User: The target is a DUF1849 family protein from Pseudomonadota: MMTSQLFASCRRLIVVGAILFLSGAAEAQSGAPGLLSHRAVYGLSKHIGSASSDVTGVKGRLEITFEVACDGWRMEQYIGFRLYHAEGAGFEHIAHLSGWESTNGADFWFNTRSYQDRELSEELGGVARLDEPGASGETRFAKPEKETVPLPAGTIFPARHLAELIATAKAGKQHLTRTVFDGSTLDSPYEITAFIGLERAPGDENVPRIVSEKRSWSFRLAYFKLEAMQPSPEFELSAVLYENGVAGDMIYDYGDFSIDVKLRELEVLPVRECVK
The starting minibinder is: DDDDDFDDFDEDKFEFDGAMDDIMFELMAVLASGKNNSEDSIEALNDIREEAEEVYEDFKDSLDNDEAKSFYETLLDMIEAVMDWVEEKIKKK

Co-folded model of the target and the binder:
């Protein structure tokens, strides 16, 4: 490592604590945090290398929208796919996840609706607040039932998690574990352990131009229920992440089967203005 | 084979969902502001509730389903929760 003093030089010296957050990696390469407002569309297919018992095919689509806004980040995911089996009709899963996270990381809104075979199977919706960043807090659910549920100290929300993953990779570190509340299931928050590969070679001709010159890494994220004594995760995600927050090709691993998630379209979006 | 069985989106539903998500963005901006402990914040939250009602009224006849109403009711409950947080901060003063 070039001396950490030189990389973060005078701006990262502990003598001025505020410098550690403002002058470090964010100013040097990524901006604050340099995440791109974008929409990405992915095609879904069966992952061929997976050990699958009865799934013979997968067909579907994922759309991710991520927008930098005046006081935070807006996130949307629409995923729909059909699983095919050797016998019988296929199974269809559709989910729409949306959320908003404040810039200071203390406030988060979420709504998740899931459908199995076109029937609503689950709805989660609510608002989450930490007493301050890094502290404990609570989620006030509106769905499935009105309920207030505590969040443990150290909980973070999805946009902060993405920014920390990228910052960790830029620092040359190989792992990051965080407690993340994303409102995706009733088991949230999850303890998410990320393993980070070496920086990938630039200039991949098979990716959209907006990311072809960006630094990127392969990540593997494992999602664990809190308080679980089990060694296996509930879900795993492999992804290429670019330094601007765009996800490239991914693999969603549900245990019994896995889905290839291939980037098909990428569009830059404008920064959203606040309306009084 | 790669054809998207999911291209047949209900565009009115997507427009409604997008409009409601925009209102959620406004709601959370109140929480993130440095003024989330004042009567000005309560007034803003009431304006957001009125906006949500106007959007729902504009779309309810074209949507004609219980899903849109459920989402609207969820949004109203979220606004109420935020208002309670703001009121708690005002009283702690």
């Amino acid at each position: 490592m070039m001396t950490s003093q030189l990389f973060a030089s005078c701006r990262r010296l502990i003598v001025v604590g505020a410098i550690l957050f403002l002058s470090g990696a964010a100013e040097a390469q990524s901006g604050a945090p340099g995440l791109l407002s974008h929409r990405a569309v992915y095609g879904l297919s069966k992952h061929i290398g997976s050990a699958s018992s009865d799934v013979t095919g997968v067909k579907g689509r994922l759309e991710i929208t991520f927008e930098v806004a005046c006081d935070g980040w807006r996130m949307e995911q629409y995923i729909g796919f059909r699983l095919y089996h050797a016998e019988g009709a296929g199974f269809e899963h559709i989910a729409h996840l949306s959320g908003w996270e404040s810039t200071n990381g203390a406030d988060f809104w979420f709504n998740t609706r899931s459908y199995q075979d076109r029937e609503l199977s689950e709805e989660l919706g609510g608002v989450a607040r930490l007493d301050e960043p890094g502290a404990s807090g609570e989620t006030r659910f509106a769905k499935p039932e009105k309920e207030t549920v505590p969040l443990p100290a150290g909980t973070i929300f999805p946009a902060r998690h993405l920014a920390e993953l990228i910052a960790t990779a830029k620092a040359g570190k190989q792992h990051l574990t965080r407690t993340v509340f994303d409102g995706s299931t009733l088991d949230s928050p999850y303890e998410i352990t990320a393993f980070i590969g070496l920086e990938r070679a630039p200039g991949d001709e098979n990716v959209p131009r907006i990311v072809s010159e960006k630094r990127s890494w392969s990540f593997r994220l494992a999602y664990f229920k809190l308080e679980a004594m089990q060694p296996s995760p509930e879900f795993e995600l492999s992804a290429v992440l670019y330094e601007n927050g765009v996800a490239g090709d991914m693999i969603y691993d549900y245990g019994d089967f896995s889905i290839d998630v291939k980037l098909r379209e990428l569009e830059v979006l404008p920064v959203r203005e606040c309306v009084k | 084979d790669d054809d998207d069985d999911f291209d047949d989106f209900d565009e009115d539903k997507f427009e409604f969902d997008g409009a409601m998500d925009d209102i959620m963005f406004e709601l959370m901006a109140v929480l993130a502001s440095g003024k989330n402990n004042s009567e000005d914040s309560i007034e803003a939250l009431n304006d957001i509730r009125e906006e949500a009602e106007e959007v729902y009224e504009d779309f309810k006849d074209s949507l004609d389903n219980d899903e849109a109403k459920s989402f609207y009711e969820t949004l109203l409950d979220m606004i109420e929760a935020v208002m309670d947080w703001v009121e708690e901060k005002i009283k702690k003063k």
How does it sit?

Reply: All structures and outcomes here are model predictions, not measurements. Binder helices 1 and 3 lie across the target's strands. The binder's M24, M28 and M78 gather around target W109, its F25 meets W100, and its W85 covers V127 and R140. Its acidic opening loop reaches target R61. The best design so far serves as the template.

User: Do F6A, F71Y and D77K compromise binding relative to the template?

Reply: Yes, severely, by prediction, and no reliable pose emerges. Binder F6 had rested on target G60, G80 and F81, F71 on N111 and R113, and D77 beside K146. Lost packing or charge repulsion could be responsible.

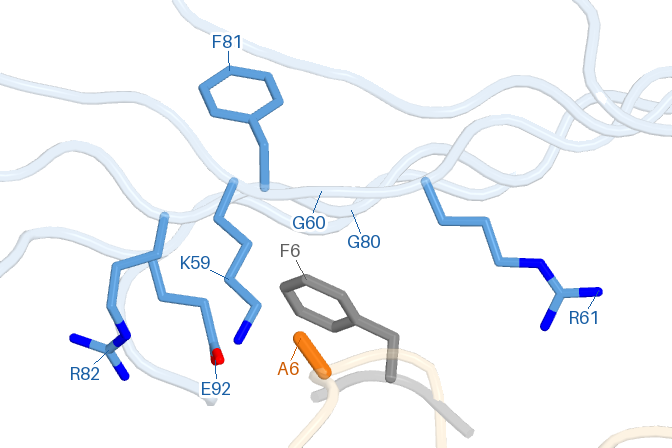
F6A overlaid on the template's pose near target G60, G80 and F81, with the old side chain gray, the new orange and target residues blue. These views use one predicted model apiece and draw its polar contacts as dashes; the text goes by what most predictions agree on, which may be fewer bonds.

User: What is the net effect of M78L with W85Y?

Reply: A large predicted loss, with the placement uncertain. Binder M78 had covered target W109 and G125 to V127, while W85 hydrogen-bonded to E138. Branched leucine may fit that flat patch badly, but neither mutation is isolated.

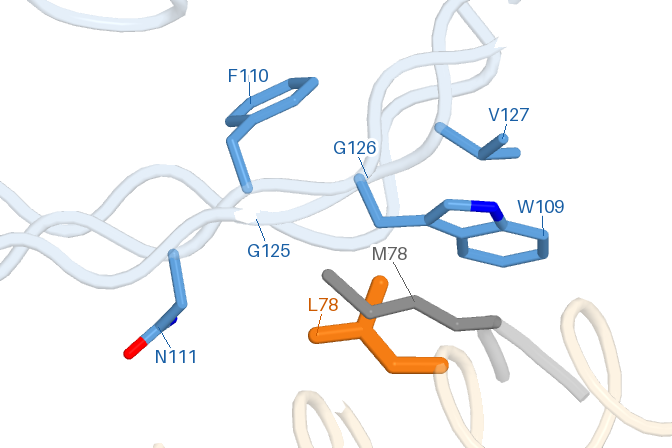
M78L beside target W109, G125 and G126.

User: Might the D7N, N36W mutant bind more poorly?

Reply: No, predicted binding is similar, so the template stays. Binder position 7 gives up its salt bridge to target R61, while the previously free position 36 now leans on R129. These changes may be minor or may cancel.

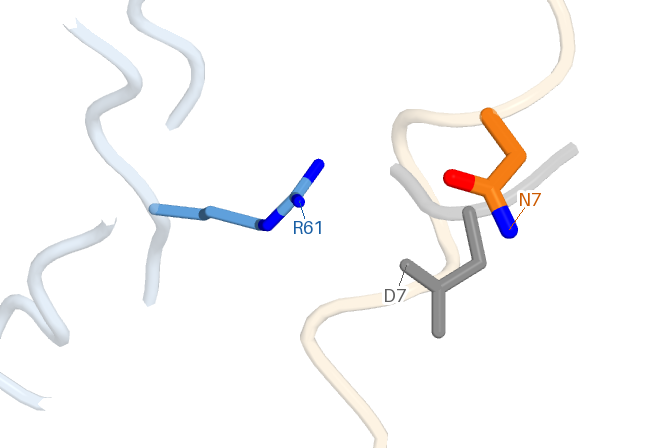
D7N beside target R61.

User: Do D21L and D22W compromise binding?

Reply: Yes, heavily, in a prediction that settles on no pose. Binder D21 had sat close to the like-charged target E76, while D22 paired with R74 and R272. Replacing those salt bridges with a bulky ring may be the cost.

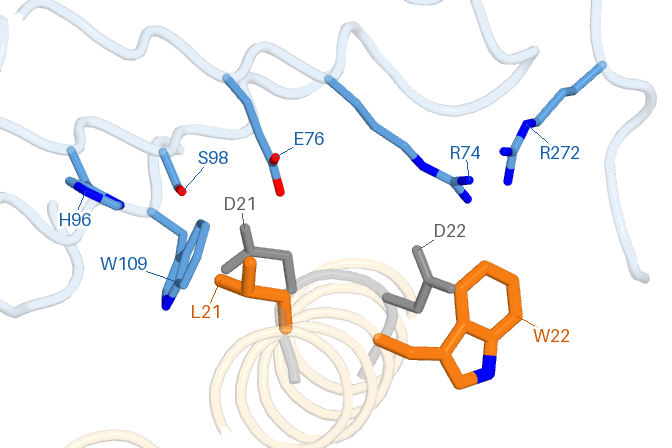
D21L and D22W near target R74, E76 and R272.

User: What is the net effect of D21W with E80Y?

Reply: A predicted loss. Binder W21 hydrogen-bonds to target S98 and spreads over G99, W109 and N111, but Y80 abandons the salt bridge to K146. Binder T74 also loses its hydrogen bond to K143. The added packing apparently fails to compensate.

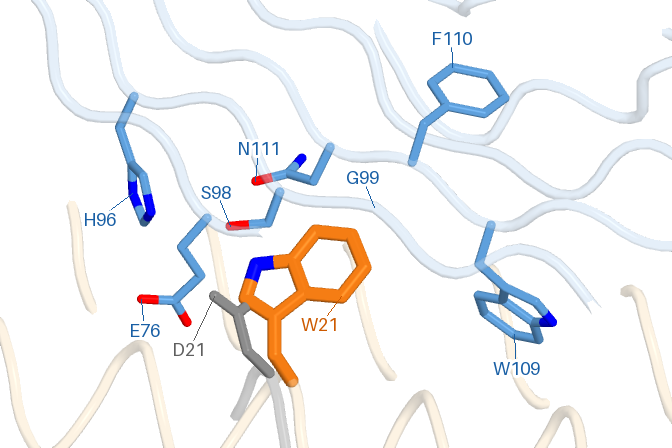
D21W near target S98, W109 and N111.

User: Might D3E, M24V and W85D together bind more poorly?

Reply: Yes, far poorer binding is expected, with no dependable pose. Binder D3 only grazed target K59, but M24 packed on W109 and W85 on V127. A shorter valine and a charged aspartate plausibly strip away that nonpolar cover.

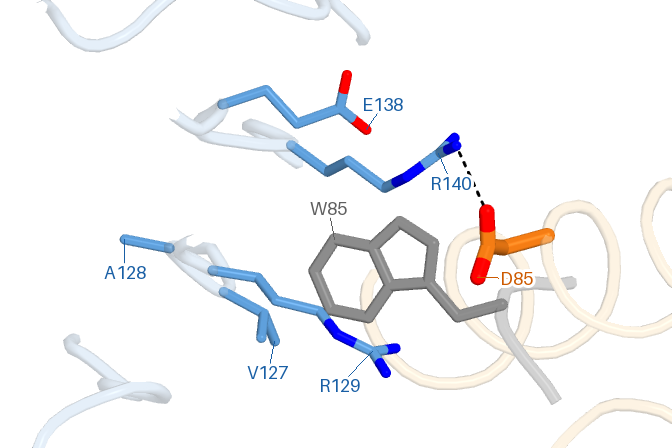
W85D near target V127, E138 and R140.

User: Do N36W and T74F compromise binding?

Reply: Yes, predicted binding falls, though the pose is uncertain. N36W appeared earlier without net harm, so suspicion falls on T74F. The binder's threonine had hydrogen-bonded to target E123 and K143, which a phenyl ring cannot do.

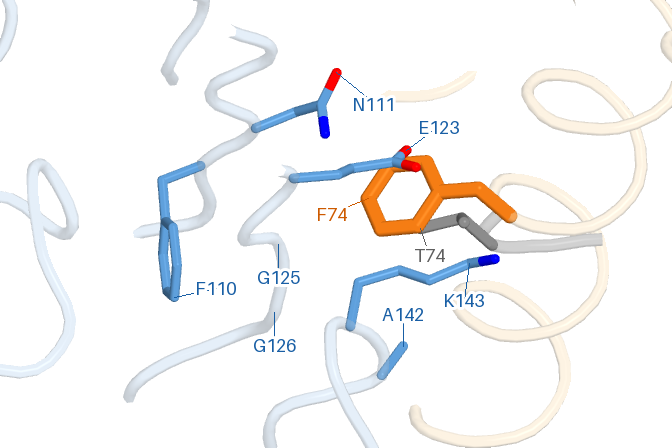
T74F near target E123 and K143.

User: What is the net effect of D77G with D84K?

Reply: Essentially none is predicted. Binder G77 leaves target K146 and only brushes A142, while position 84 remains marginal to R140. Helix 1 trades some salt bridges. Neither aspartate seems essential, and the template is unchanged.

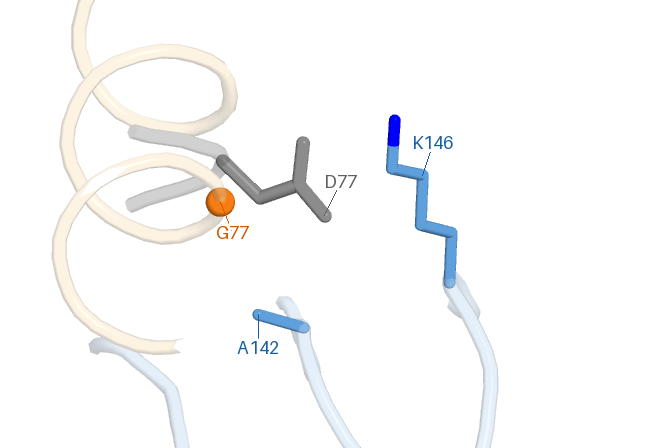
D77G near target A142 and K146.

User: Might the M78Y, A81I mutant bind more poorly?

Reply: No, it is predicted to bind far better and becomes the template. Binder Y78 keeps target W109, G125 and G126, reaches A142 and hydrogen-bonds to N111. Binder I81 loses a backbone hydrogen bond to R140 but still packs there and takes over V127. Glycines leave room for a flat ring, so the pair probably fills this surface better, though the credit cannot be divided.

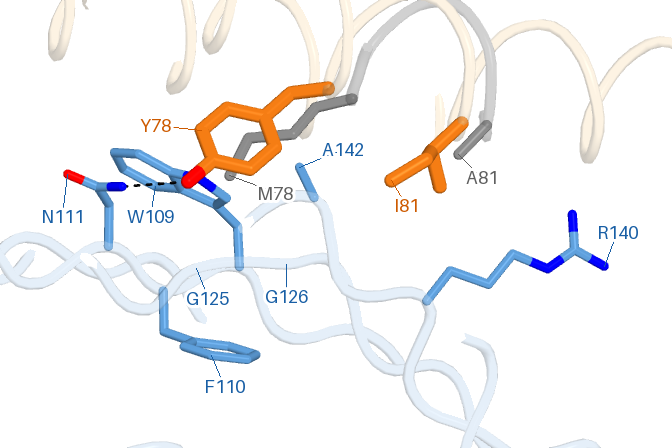
M78Y and A81I near target W109, N111, G126 and R140.

User: Do D8Y, K35R and W85M compromise binding?

Reply: No, they are a predicted improvement, and all three carry forward into the template. Binder position 8, previously unengaged, now packs on the target's Y78 and I94. Binder M85 retains V127 and R140 but releases R129 and E138, and R35 finds no lasting partner. The new aromatic contact is a plausible, unproven source of the gain.

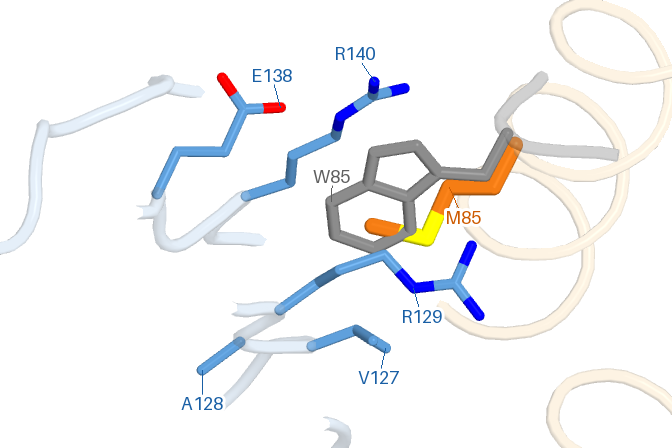
W85M near target V127 and R140.

User: What is the net effect of F6V, F71Y and Y78R?

Reply: A large predicted loss, without a trustworthy pose. Binder F6 had covered target G60 and G80, and F71 had met H96 and R113. Arginine at binder position 78 removes the ring from W109 and the glycines, and may bury a charge. F71Y also featured in an earlier large loss, so it too is suspect.

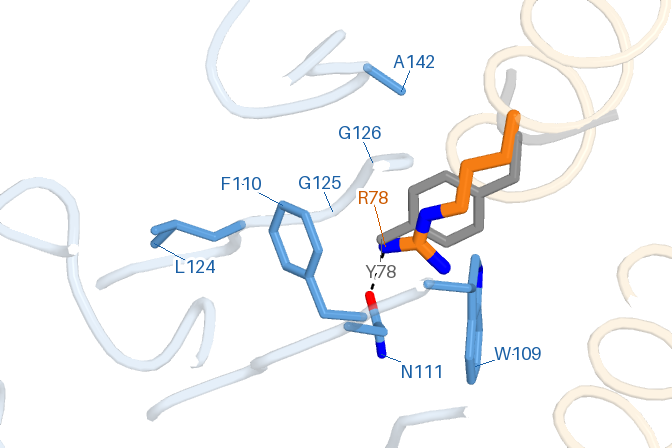
Y78R near target W109, N111 and G125.

User: Might the F14M, F25I mutant bind more poorly?

Reply: No, binding should be similar by prediction, and the template stands. Binder M14 still rests on the target's Y78. Binder I25 keeps R74 and W100, exchanging E76 and W109 for C70. Nonpolar bulk seems sufficient at both positions.

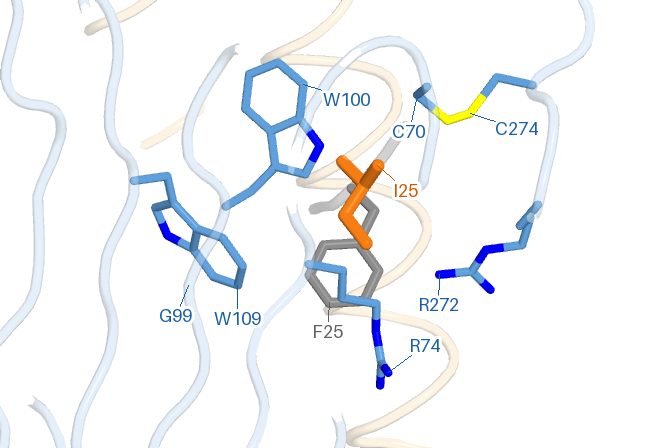
F25I near target C70, R74 and W100.

User: Do D1N and D21I compromise binding?

Reply: No, the mutant is predicted to match the template, which stays. Binder residue 1 remains unengaged. Binder I21 removes the like charge beside target E76 and packs on S98 and W109, but forfeits hydrogen bonds to H96 and S98, perhaps an even trade.

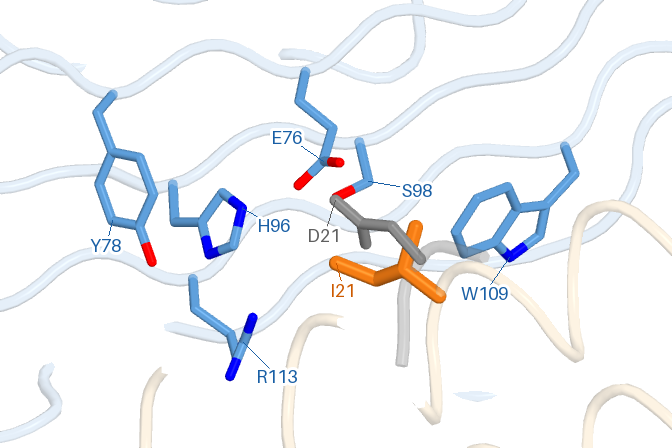
D21I near target E76, H96 and S98.

User: What is the net effect of D2I with F6L?

Reply: No net effect is predicted. Binder position 2 loses a glancing contact with target K59, and L6 keeps G60 while leaving G80, F81 and E92. That packing apparently matters less than its extent suggests.

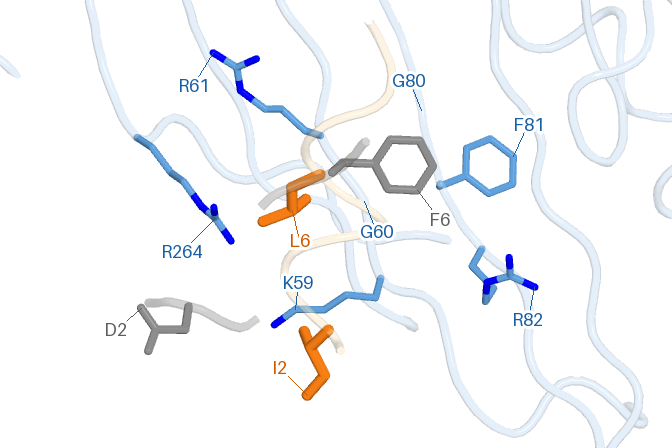
F6L and D2I near target K59, G60 and G80.

User: Might the D4Q, F6L mutant bind more poorly?

Reply: No, similar binding is expected, so the template holds. Binder Q4 drops the salt bridge to target R264, and L6 moves onto R61. This end of the loop seems adaptable.

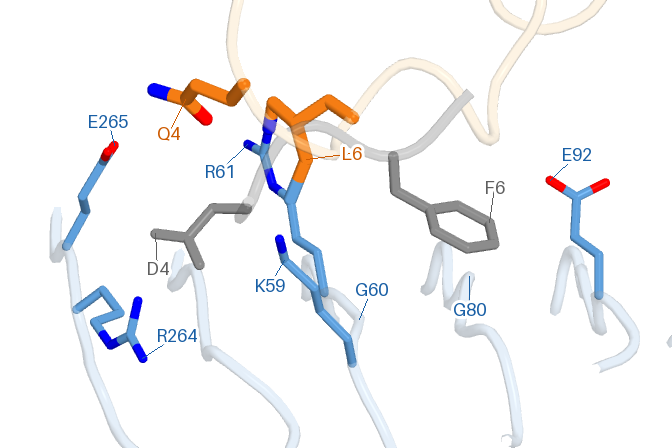
F6L and D4Q near target G60, R61 and R264.

User: Do F6L and F25Q compromise binding?

Reply: Yes, predicted binding drops sharply and the binder shifts. Its L6 scarcely reaches target R61, and Q25 keeps R74 but leaves E76, W100 and W109. Binder D17 and D21 also lose H96. Since F6L was tolerated in other mutants, as was isoleucine at 25, the polar glutamine is the likely cause.

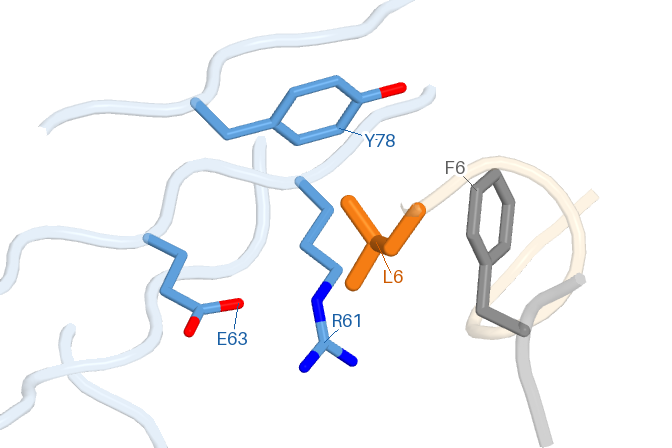
F6L near target R61, E63 and Y78, with the template overlaid on the mutant's pose.

User: Which design is best overall?

Reply: The one carrying D8Y, K35R, M78Y, A81I and W85M, with a confidently modelled interface and far better predicted binding than the start: DDDDDFDYFDEDKFEFDGAMDDIMFELMAVLASGRNNSEDSIEALNDIREEAEEVYEDFKDSLDNDEAKSFYETLLDYIEIVMDMVEEKIKKK

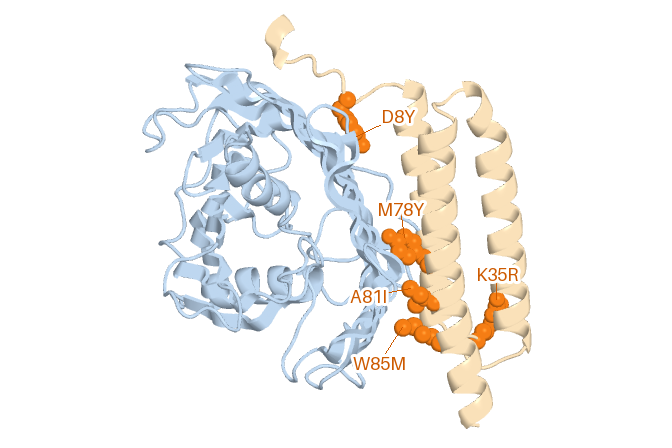
The final complex, with the target pale blue, the binder pale orange and the changed side chains as orange spheres.

User: What does this target want from a binder?

Reply: The predictions favor nonpolar cover over its strands, edged by polar contacts. On helix 3, they favor tyrosine at 78 against target W109, N111 and the glycines, together with isoleucine at 81 and methionine at 85 over V127 and R140. On helix 1, they favor phenylalanine or isoleucine at 25 against target W100, with methionines at 24 and 28 beside W109. Tyrosine at binder position 8 appears to add useful packing, whereas the first few loop residues tolerate change.

At the edges, the binder's T74 and E80 look worth keeping for target E123 and K146, as do its D22 and F71. The things to avoid appear to be glutamine at 25, leucine or arginine at 78, aspartate at 85, and bulky rings at 22 or 74, though each is inferred from mutations made in combination.